Interviewer: The starting design is an antibody Fv against a nitroreductase from Mycobacteriales.

The target sequence is: MSIWQWYQRKVNERTVKRIRNKSGTMWGMDMVILRTKGRKSGRQRETPLSWFAHDNGWLVVASVGGKGNPDWYANLAAHPDSVTVERHGGQPVPVTPVVLTGPEREAAWDAVVSAQPRYAKYQKKATREYPLVKLVSA

The starting design is: VH: EVQLVQSGAEVKKPGSSVKVSCKASGGTFSNYGISWVRQAPGQGLEWMGGIILTSGTTNYAQKFQGRVTITADESTSTAYMELSSLRSEDTAVYYCARSYGSNAYLDIWGQGTLVTVSS VL: NFMLTQPHSVSESPGKTVTISCTRSSGSIGLTGVYWYQQRPGSAPTTVIYRDSNRPSGVPDRFSGSIDSSSNSASLTISGLKTEDEADYYCQSYDIFINSFVFGGGTKLTVL

Structure prediction before any mutation:
């Protein structure tokens, strides 16, 4: 594990504690704690994410991860039956991830950009279309 | 209303290359890609690779990595697929198809281009 | 990497209903969904179902698609079978790990 990966894990751990114990918002965004099962390790991973409400689900954007997709996206793809979301003041809720495509993705992306215009700028500069994942509670 | 029109059939010798064109008309390029899918005689569909027309970003199936090159000319709305080091097993109909959004599905298909590889 | 498995062939009489299955070998079939293509002899494929159950404009409502999470499978159902429905049918999904489209092996539908 690189020193950079170690710092990222420590930042994530601190951010998760803040979301769980203090506030459901950070940096002007609504936040959730996404819990996934590590793709290779099988260990629980908790990732703080911005989320957006849309069509009876949570939308999350795979916009972080440099040239590739973030680890949480690979984790939920490998173990989609082991995904939960937790809001500040709430209990962890099991969810089923759905990667959005086509007209459904377009509508959801418009909702994301409407709520947070910065995502349009991020997407314009990116070399890949960000995966947009809907998290649906059982 | 969007149509994909492909170049005509080709007969090639083993070891040569083929370049098939696919011209899109009647639509915009935002959020669309072009994928290439082949079908050998009596066989199923096999994805070869694709390109995002606005960025030029390509992705290739592992089987074809190193032999296939996919390019696009946004100004003419035309994508190209070039397959090198042809073998008799490459005899197939080659389709282009528009991939909607981030390449999740293929919504419009070209008419196909037969490439025959024979000595 | 996952595979999509379809029956090689199915047959049924005009006016009846047929179901073509598509089973995903690993990972959730619902994650990236399933798309269905019809290919009549000598013709290019056309899309008959997108993302599990949606019909493109111009596709008859006797074509329907569904997902069964418990069997990790998708189904294409054609009711009121007509002789023009005789074709090859392919399911397709997307592998996010290798950024590849994955097709099933195809099913030949014969209308007798």
């Amino acid at each position: 594990m690189s020193i950079w990966q170690w710092y990222q894990r420590k930042v994530n751990e601190r951010t998760v504690k803040r979301i769980r114990n203090k506030s459901g918002t950070m940096w002007g965004m609504d936040m959730v704690i996404l819990r996934t099962k590590g793709r290779k390790s099988g260990r629980q991973r908790e990732t703080p994410l911005s989320w957006f409400a849309h069509d009876n689900g949570w939308l999350v954007v795979a916009s972080v991860g440099g040239k590739g997709n973030p680890d949480w996206y690979a984790n939920l793809a490998a173990h989609p039956d082991s995904v939960t979301v937790e809001r500040h003041g709430g209990q962890p809720v099991p969810v089923t991830p759905v990667v959005l495509t086509g007209p459904e993705r377009e509508a959801a992306w418009d909702a994301v950009v409407s709520a947070q215009p910065r995502y349009a700028k991020y997407q314009k500069k990116a070399t890949r279309e960000y995966p947009l994942v809907k998290l649906v509670s059982a | 209303e969007v149509q994909l029109v492909q170049s005509g059939a080709e007969v090639k010798k083993p070891g040569s290359s083929v370049k098939v064109s696919c011209k899109a008309s009647g639509g915009t390029f935002s959020n669309y890609g072009i994928s290439w899918v082949r079908q050998a005689p009596g066989q199923g569909l096999e994805w070869m690779g694709g390109i995002i027309l606005t960025s030029g970003t390509t992705n290739y199936a592992q089987k074809f990595q190193g032999r296939v090159t996919i390019t696009a000319d946004e100004s003419t709305s035309t994508a190209y697929m070039e397959l090198s080091s042809l073998r008799s097993e490459d005899t197939a109909v080659y389709y282009c198809a528009r991939s909607y959004g981030s390449n999740a599905y293929l919504d419009i298909w070209g008419q196909g281009t037969l490439v025959t590889v024979s000595s | 990497n996952f595979m999509l498995t379809q029956p090689h062939s199915v047959s049924e009489s005009p006016g009846k209903t047929v179901t073509i299955s598509c089973t995903r070998s690993s990972g959730s079939i619902g994650l990236t969904g399933v798309y269905w293509y019809q290919q009549r002899p000598g013709s290019a494929p056309t899309t008959v179902i997108y993302r599990d159950s949606n019909r493109p404009s111009g596709v008859p409502d006797r074509f329907s698609g569904s997902i069964d999470s418990s069997s990790n499978s998708a189904s294409l159902t054609i009711s009121g079978l007509k002789t023009e429905d005789e074709a090859d049918y392919y399911c397709q999904s997307y592998d996010i790990f290798i950024n590849s489209f994955v097709f099933g092996g195809g099913t030949k539908l014969t209308v007798l």

How does it sit?

Designer: Every structure and binding effect here is computed, not measured. Residues are numbered sequentially along each chain, rather than by an antibody scheme.

Light-chain Leu31 rests against target Ala77, Pro97 and Val99, while light-chain Ile96 and Phe97 cover the helix around target Ala77. Light-chain Tyr35 and Arg51 hydrogen-bond to target Thr101 and Val99, respectively. Heavy-chain Tyr100 lies against target Gly102 and Pro103, and heavy-chain Thr57 and Ser102 hydrogen-bond to the target loop carrying Thr127 and Glu129.

Interviewer: What happens with serine in place of heavy-chain Asn103, in CDR-H3?

Designer: Predicted binding is reduced relative to the parent, meaning the best design so far. The asparagine has no lasting target contact and the serine cannot be placed reliably, so contacts don't explain this. Asparagine stays, since only improvements carry forward.

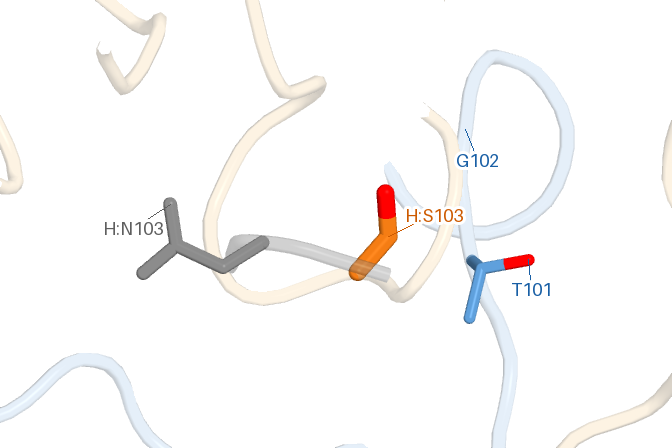
Serine (orange) in place of heavy-chain Asn103 (gray), with target Thr101 and Gly102 (blue). Only one of the repeated predictions is pictured each time, with dashes for its possible hydrogen bonds; the discussion ignores those that don't recur across predictions.

Interviewer: And proline in place of light-chain Arg51, in CDR-L2?

Designer: That is computed to be unfavorable. Arginine hydrogen-bonds to the backbone of target Val99, whereas proline, which has no donor, only grazes target Thr101. Heavy-chain Tyr105 gains contact with target Gly102, apparently too little to compensate.

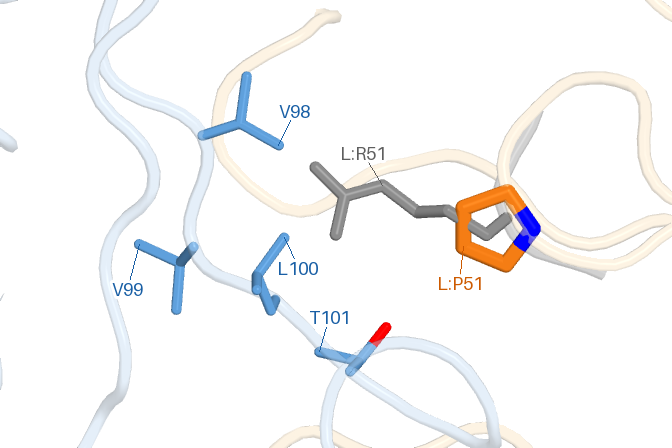
Proline in place of light-chain Arg51, with target Val98 through Thr101.

Interviewer: What about tyrosine in place of heavy-chain Ser55, in CDR-H2?

Designer: This candidate is predicted to bind more tightly and becomes the parent. Serine makes no consistent contact, but tyrosine lies along the target loop from Ala126 to Glu129 and hydrogen-bonds to target Gln123. The large ring probably bridges a gap that serine cannot.

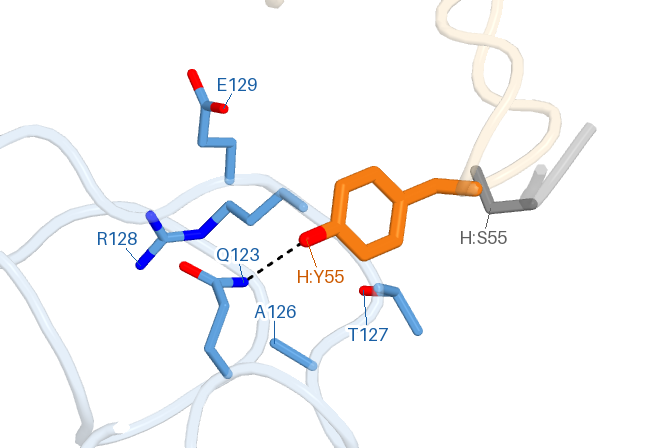
Tyrosine in place of heavy-chain Ser55, with target Gln123 and Ala126 through Glu129.

Interviewer: How does histidine in place of heavy-chain Gly101, in CDR-H3, fare?

Designer: Predicted binding is essentially unchanged, so glycine stays. Glycine only brushes target Glu129, while histidine leans against it and forms a hydrogen bond. The cost of stripping water from these polar groups may cancel the gain.

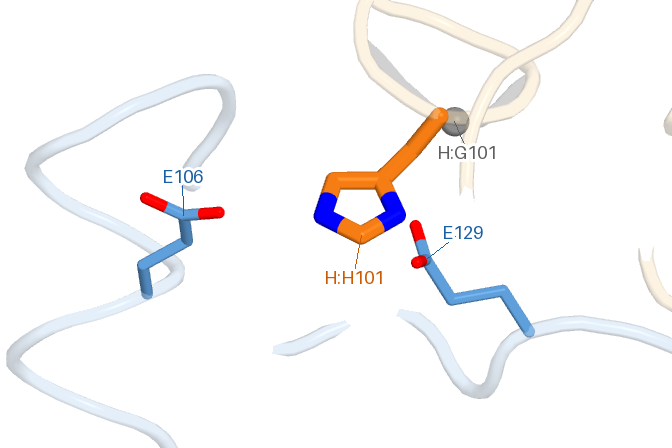
Histidine in place of heavy-chain Gly101, with target Glu106 and Glu129.

Interviewer: And arginine in place of light-chain Phe97, in CDR-L3?

Designer: It is predicted to weaken binding. Phenylalanine covers target Arg39, Ala74, Ala77 and Ala78, and arginine holds no stable contact. A positive charge probably suits neither the nonpolar alanines nor the target's own arginine.

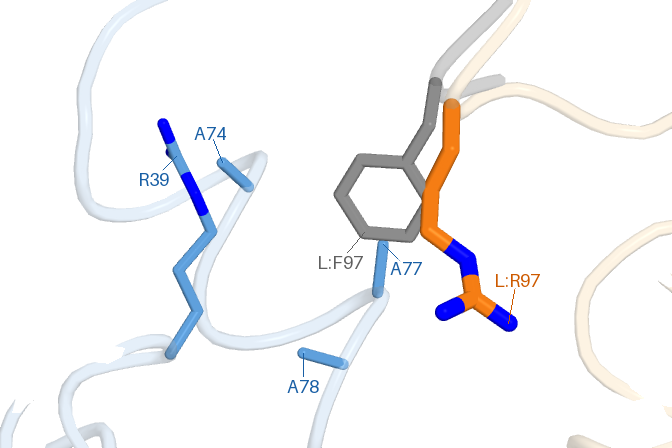
Arginine in place of light-chain Phe97, with target Arg39, Ala74, Ala77 and Ala78.

Interviewer: What does leucine in place of light-chain Ser28, in CDR-L1, do?

Designer: The substitution is predicted to be harmless, but brings no gain and isn't kept. Both side chains meet target Pro80, and leucine's extra nonpolar bulk finds no new partner.

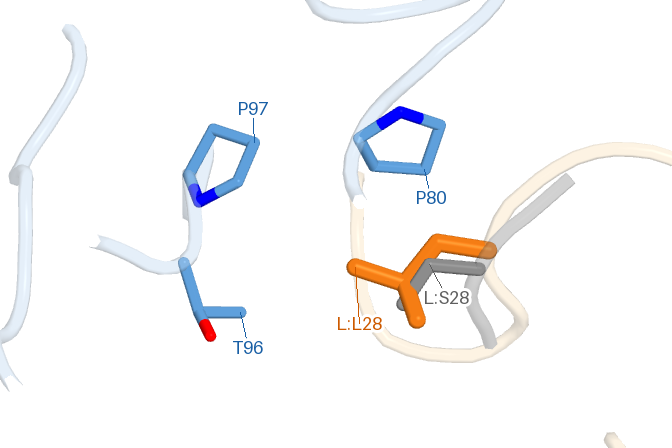
Leucine in place of light-chain Ser28, with target Pro80, Thr96 and Pro97.

Interviewer: What about isoleucine in place of heavy-chain Tyr55?

Designer: Predicted binding is about the same, and tyrosine stays. Isoleucine keeps only the contact with target Arg128, giving up the rest of that loop and the hydrogen bond to target Gln123. This suggests that nonpolar bulk against the loop matters more than that bond.

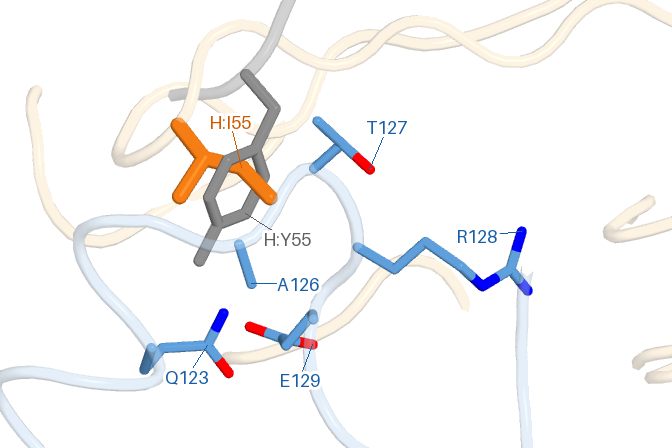
Isoleucine in place of heavy-chain Tyr55, with target Gln123 and Ala126 through Glu129.

Interviewer: And proline in place of light-chain Phe97?

Designer: The candidate is predicted to bind more weakly. The ring's contacts with target Arg39 and the helix alanines disappear, and nothing steady replaces them. Proline is probably too short, and may also bend the binder's loop.

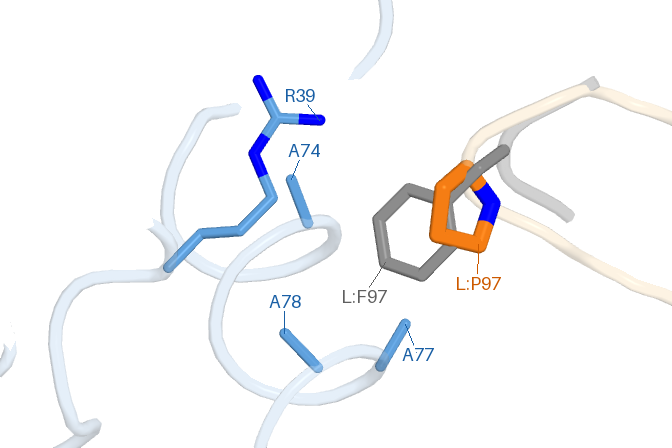
Proline in place of light-chain Phe97, with target Arg39, Ala74, Ala77 and Ala78.

Interviewer: And leucine in place of light-chain Phe97?

Designer: Predicted binding is improved, so leucine joins heavy-chain Tyr55 in the parent. It still touches target Arg39, Ala74 and Ala77, though no longer Ala78. Contacts alone don't explain the gain, but a smaller hydrophobic side chain may fit this helix more comfortably than a rigid ring.

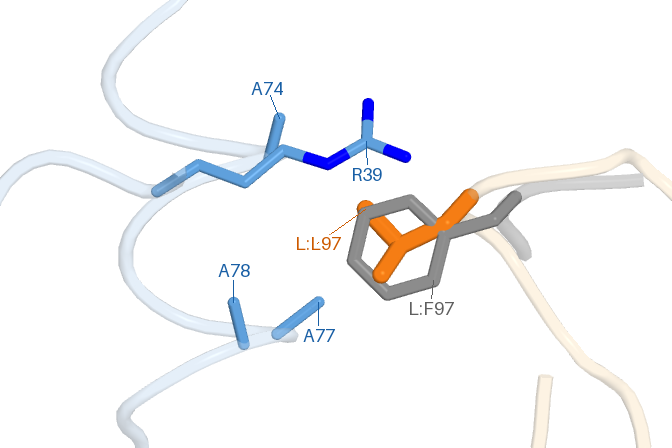
Leucine in place of light-chain Phe97, with target Arg39, Ala74, Ala77 and Ala78.

Interviewer: What happens with asparagine in place of heavy-chain Tyr55?

Designer: Predicted binding is greatly reduced. Asparagine hydrogen-bonds to the backbone of target Thr127, but loses tyrosine's broad contact with the loop and its bond to target Gln123. Since isoleucine is tolerated and serine does less well, missing hydrophobic bulk is a likely cause.

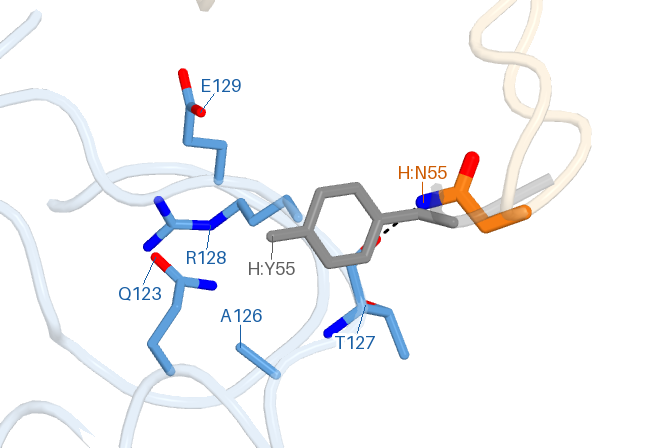
Asparagine in place of heavy-chain Tyr55, with target Gln123 and Ala126 through Glu129.

Interviewer: How about asparagine in place of heavy-chain Ser102, in CDR-H3?

Designer: That is computed to be roughly neutral, and serine remains. Asparagine stays against target Glu129 without serine's hydrogen bond, and heavy-chain Tyr55 loses touch with target Ala126. Neither interaction seems essential.

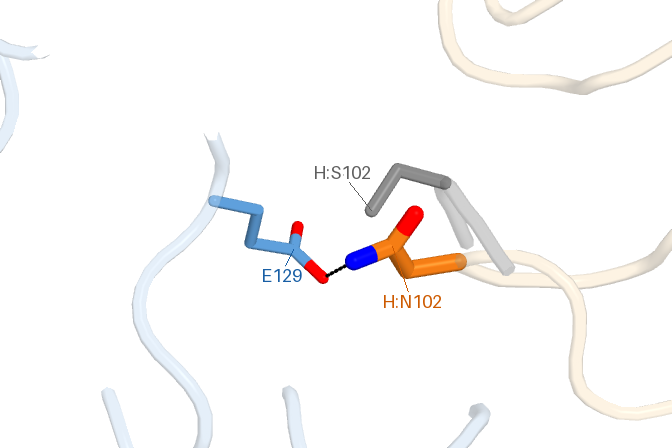
Asparagine in place of heavy-chain Ser102, with target Glu129.

Interviewer: What does isoleucine in place of light-chain Leu31, in CDR-L1, do?

Designer: It is predicted to be very harmful. The backbone-to-backbone hydrogen bond with target Val99 survives, as do contacts with target Ala77 and Pro97, but the side chain trades target Val99 for Leu76. Heavy-chain Tyr55 also loses target Ala126. Isoleucine branches closer to the backbone than leucine, which may spoil a close fit.

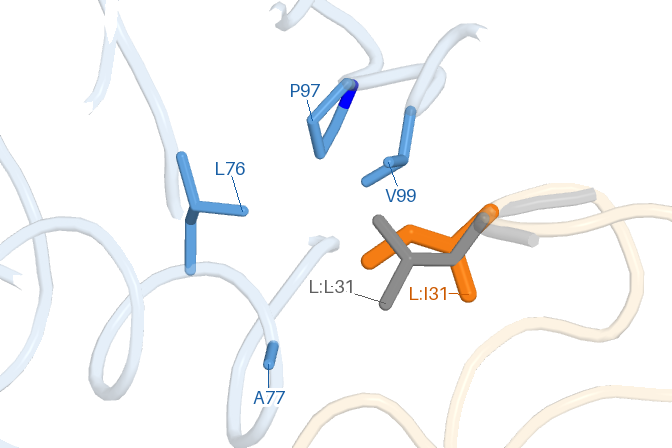
Isoleucine in place of light-chain Leu31, with target Leu76, Ala77, Pro97 and Val99.

Interviewer: And valine in place of light-chain Leu31?

Designer: This candidate is predicted to bind far more weakly. The backbone bond persists, but valine meets target Pro80 instead of nestling among Ala77, Pro97 and Val99, and light-chain Leu97 loses target Ala77. Valine branches early too, so leucine's shape seems to matter beyond its hydrophobicity.

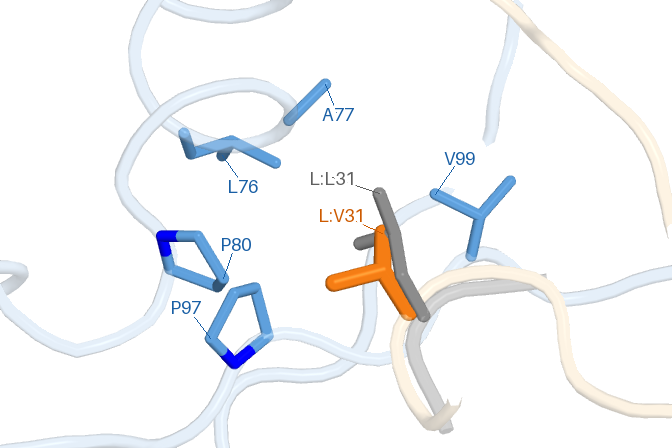
Valine in place of light-chain Leu31, with target Ala77, Pro80, Pro97 and Val99.

Interviewer: How does glutamine in place of light-chain Leu97 fare?

Designer: It is computed to be unfavorable. Where leucine sits against target Arg39, Ala74 and Ala77, glutamine merely skims those residues and target Ala78. Its polar amide is probably a poor match for the alanine methyl groups.

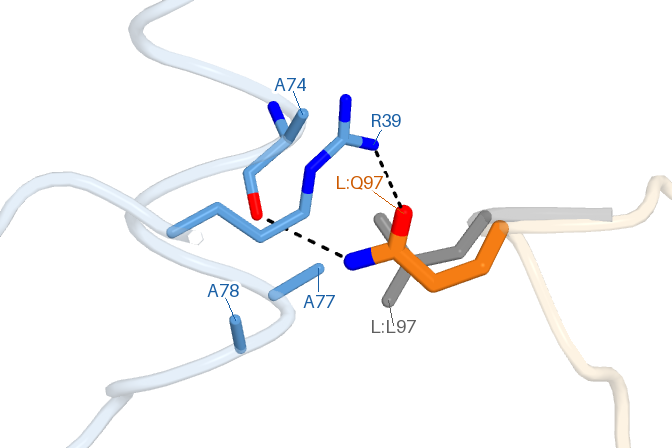
Glutamine in place of light-chain Leu97, with target Arg39, Ala74, Ala77 and Ala78.

Interviewer: What about tyrosine in place of light-chain Ser28?

Designer: That substitution is predicted to strengthen binding and enters the parent. Tyrosine retains serine's contact with target Pro80 and extends to Thr96, on a target strand. Leucine doesn't get that far, so the ring's reach is a plausible explanation.

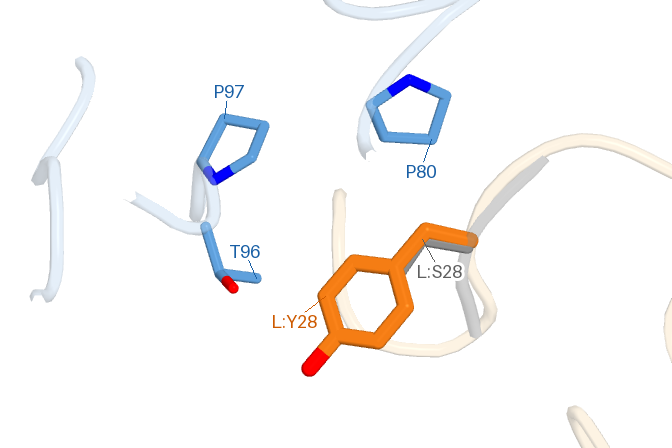
Tyrosine in place of light-chain Ser28, with target Pro80, Thr96 and Pro97.

Interviewer: And lysine in place of heavy-chain Tyr100, in CDR-H3?

Designer: Predicted binding is reduced. In this parent, tyrosine rests against target Gly102 and Glu106 and hydrogen-bonds to the glutamate. Lysine forms no persistent contact despite its complementary charge, perhaps because a flexible chain cannot replace the ring's flat surface.

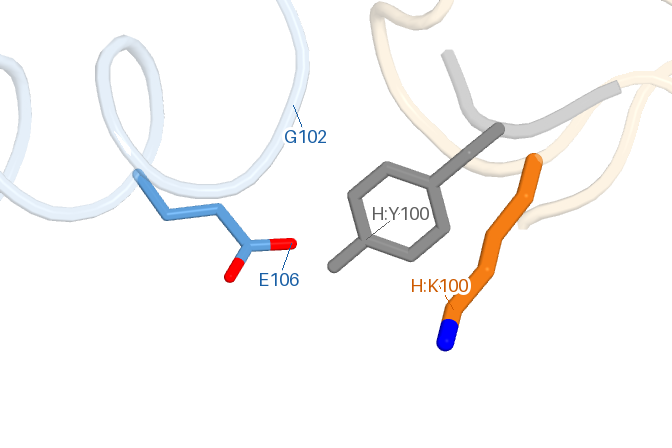
Lysine in place of heavy-chain Tyr100, with target Gly102 and Glu106.

Interviewer: Which design comes out best overall?

Designer: The one with tyrosine in place of heavy-chain Ser55, leucine in place of light-chain Phe97 and tyrosine in place of light-chain Ser28. It is predicted to bind far more tightly than the starting design, and its interface is modelled with confidence.

Its sequence is: VH: EVQLVQSGAEVKKPGSSVKVSCKASGGTFSNYGISWVRQAPGQGLEWMGGIILTYGTTNYAQKFQGRVTITADESTSTAYMELSSLRSEDTAVYYCARSYGSNAYLDIWGQGTLVTVSS VL: NFMLTQPHSVSESPGKTVTISCTRSSGYIGLTGVYWYQQRPGSAPTTVIYRDSNRPSGVPDRFSGSIDSSSNSASLTISGLKTEDEADYYCQSYDILINSFVFGGGTKLTVL

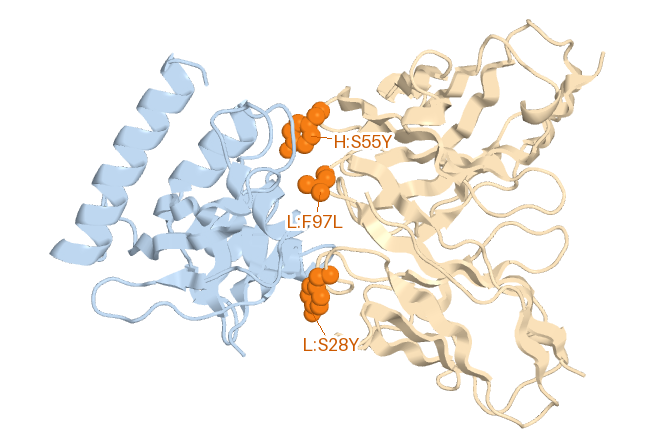
The whole final complex, with the target pale blue, the binder pale orange and side chains that differ from the start as orange spheres.

Interviewer: So what does this target want from a binder?

Designer: The predictions favor well-fitted hydrophobic side chains around target Ala77. That means leucine at light-chain 31, avoiding isoleucine and valine, and leucine ahead of phenylalanine at light-chain 97, avoiding arginine, glutamine and proline. They also favor a tyrosine at light-chain 28 that reaches target Thr96, and arginine over proline at light-chain 51, where it hydrogen-bonds to target Val99 and Thr101.

At heavy-chain 55 they favor tyrosine or isoleucine against target Arg128 over small polar residues, and at heavy-chain 100, tyrosine over lysine. Adding or removing a hydrogen bond to target Glu129 makes little predicted difference, so the priority they suggest is side chains with the shape and reach to lie closely against the target.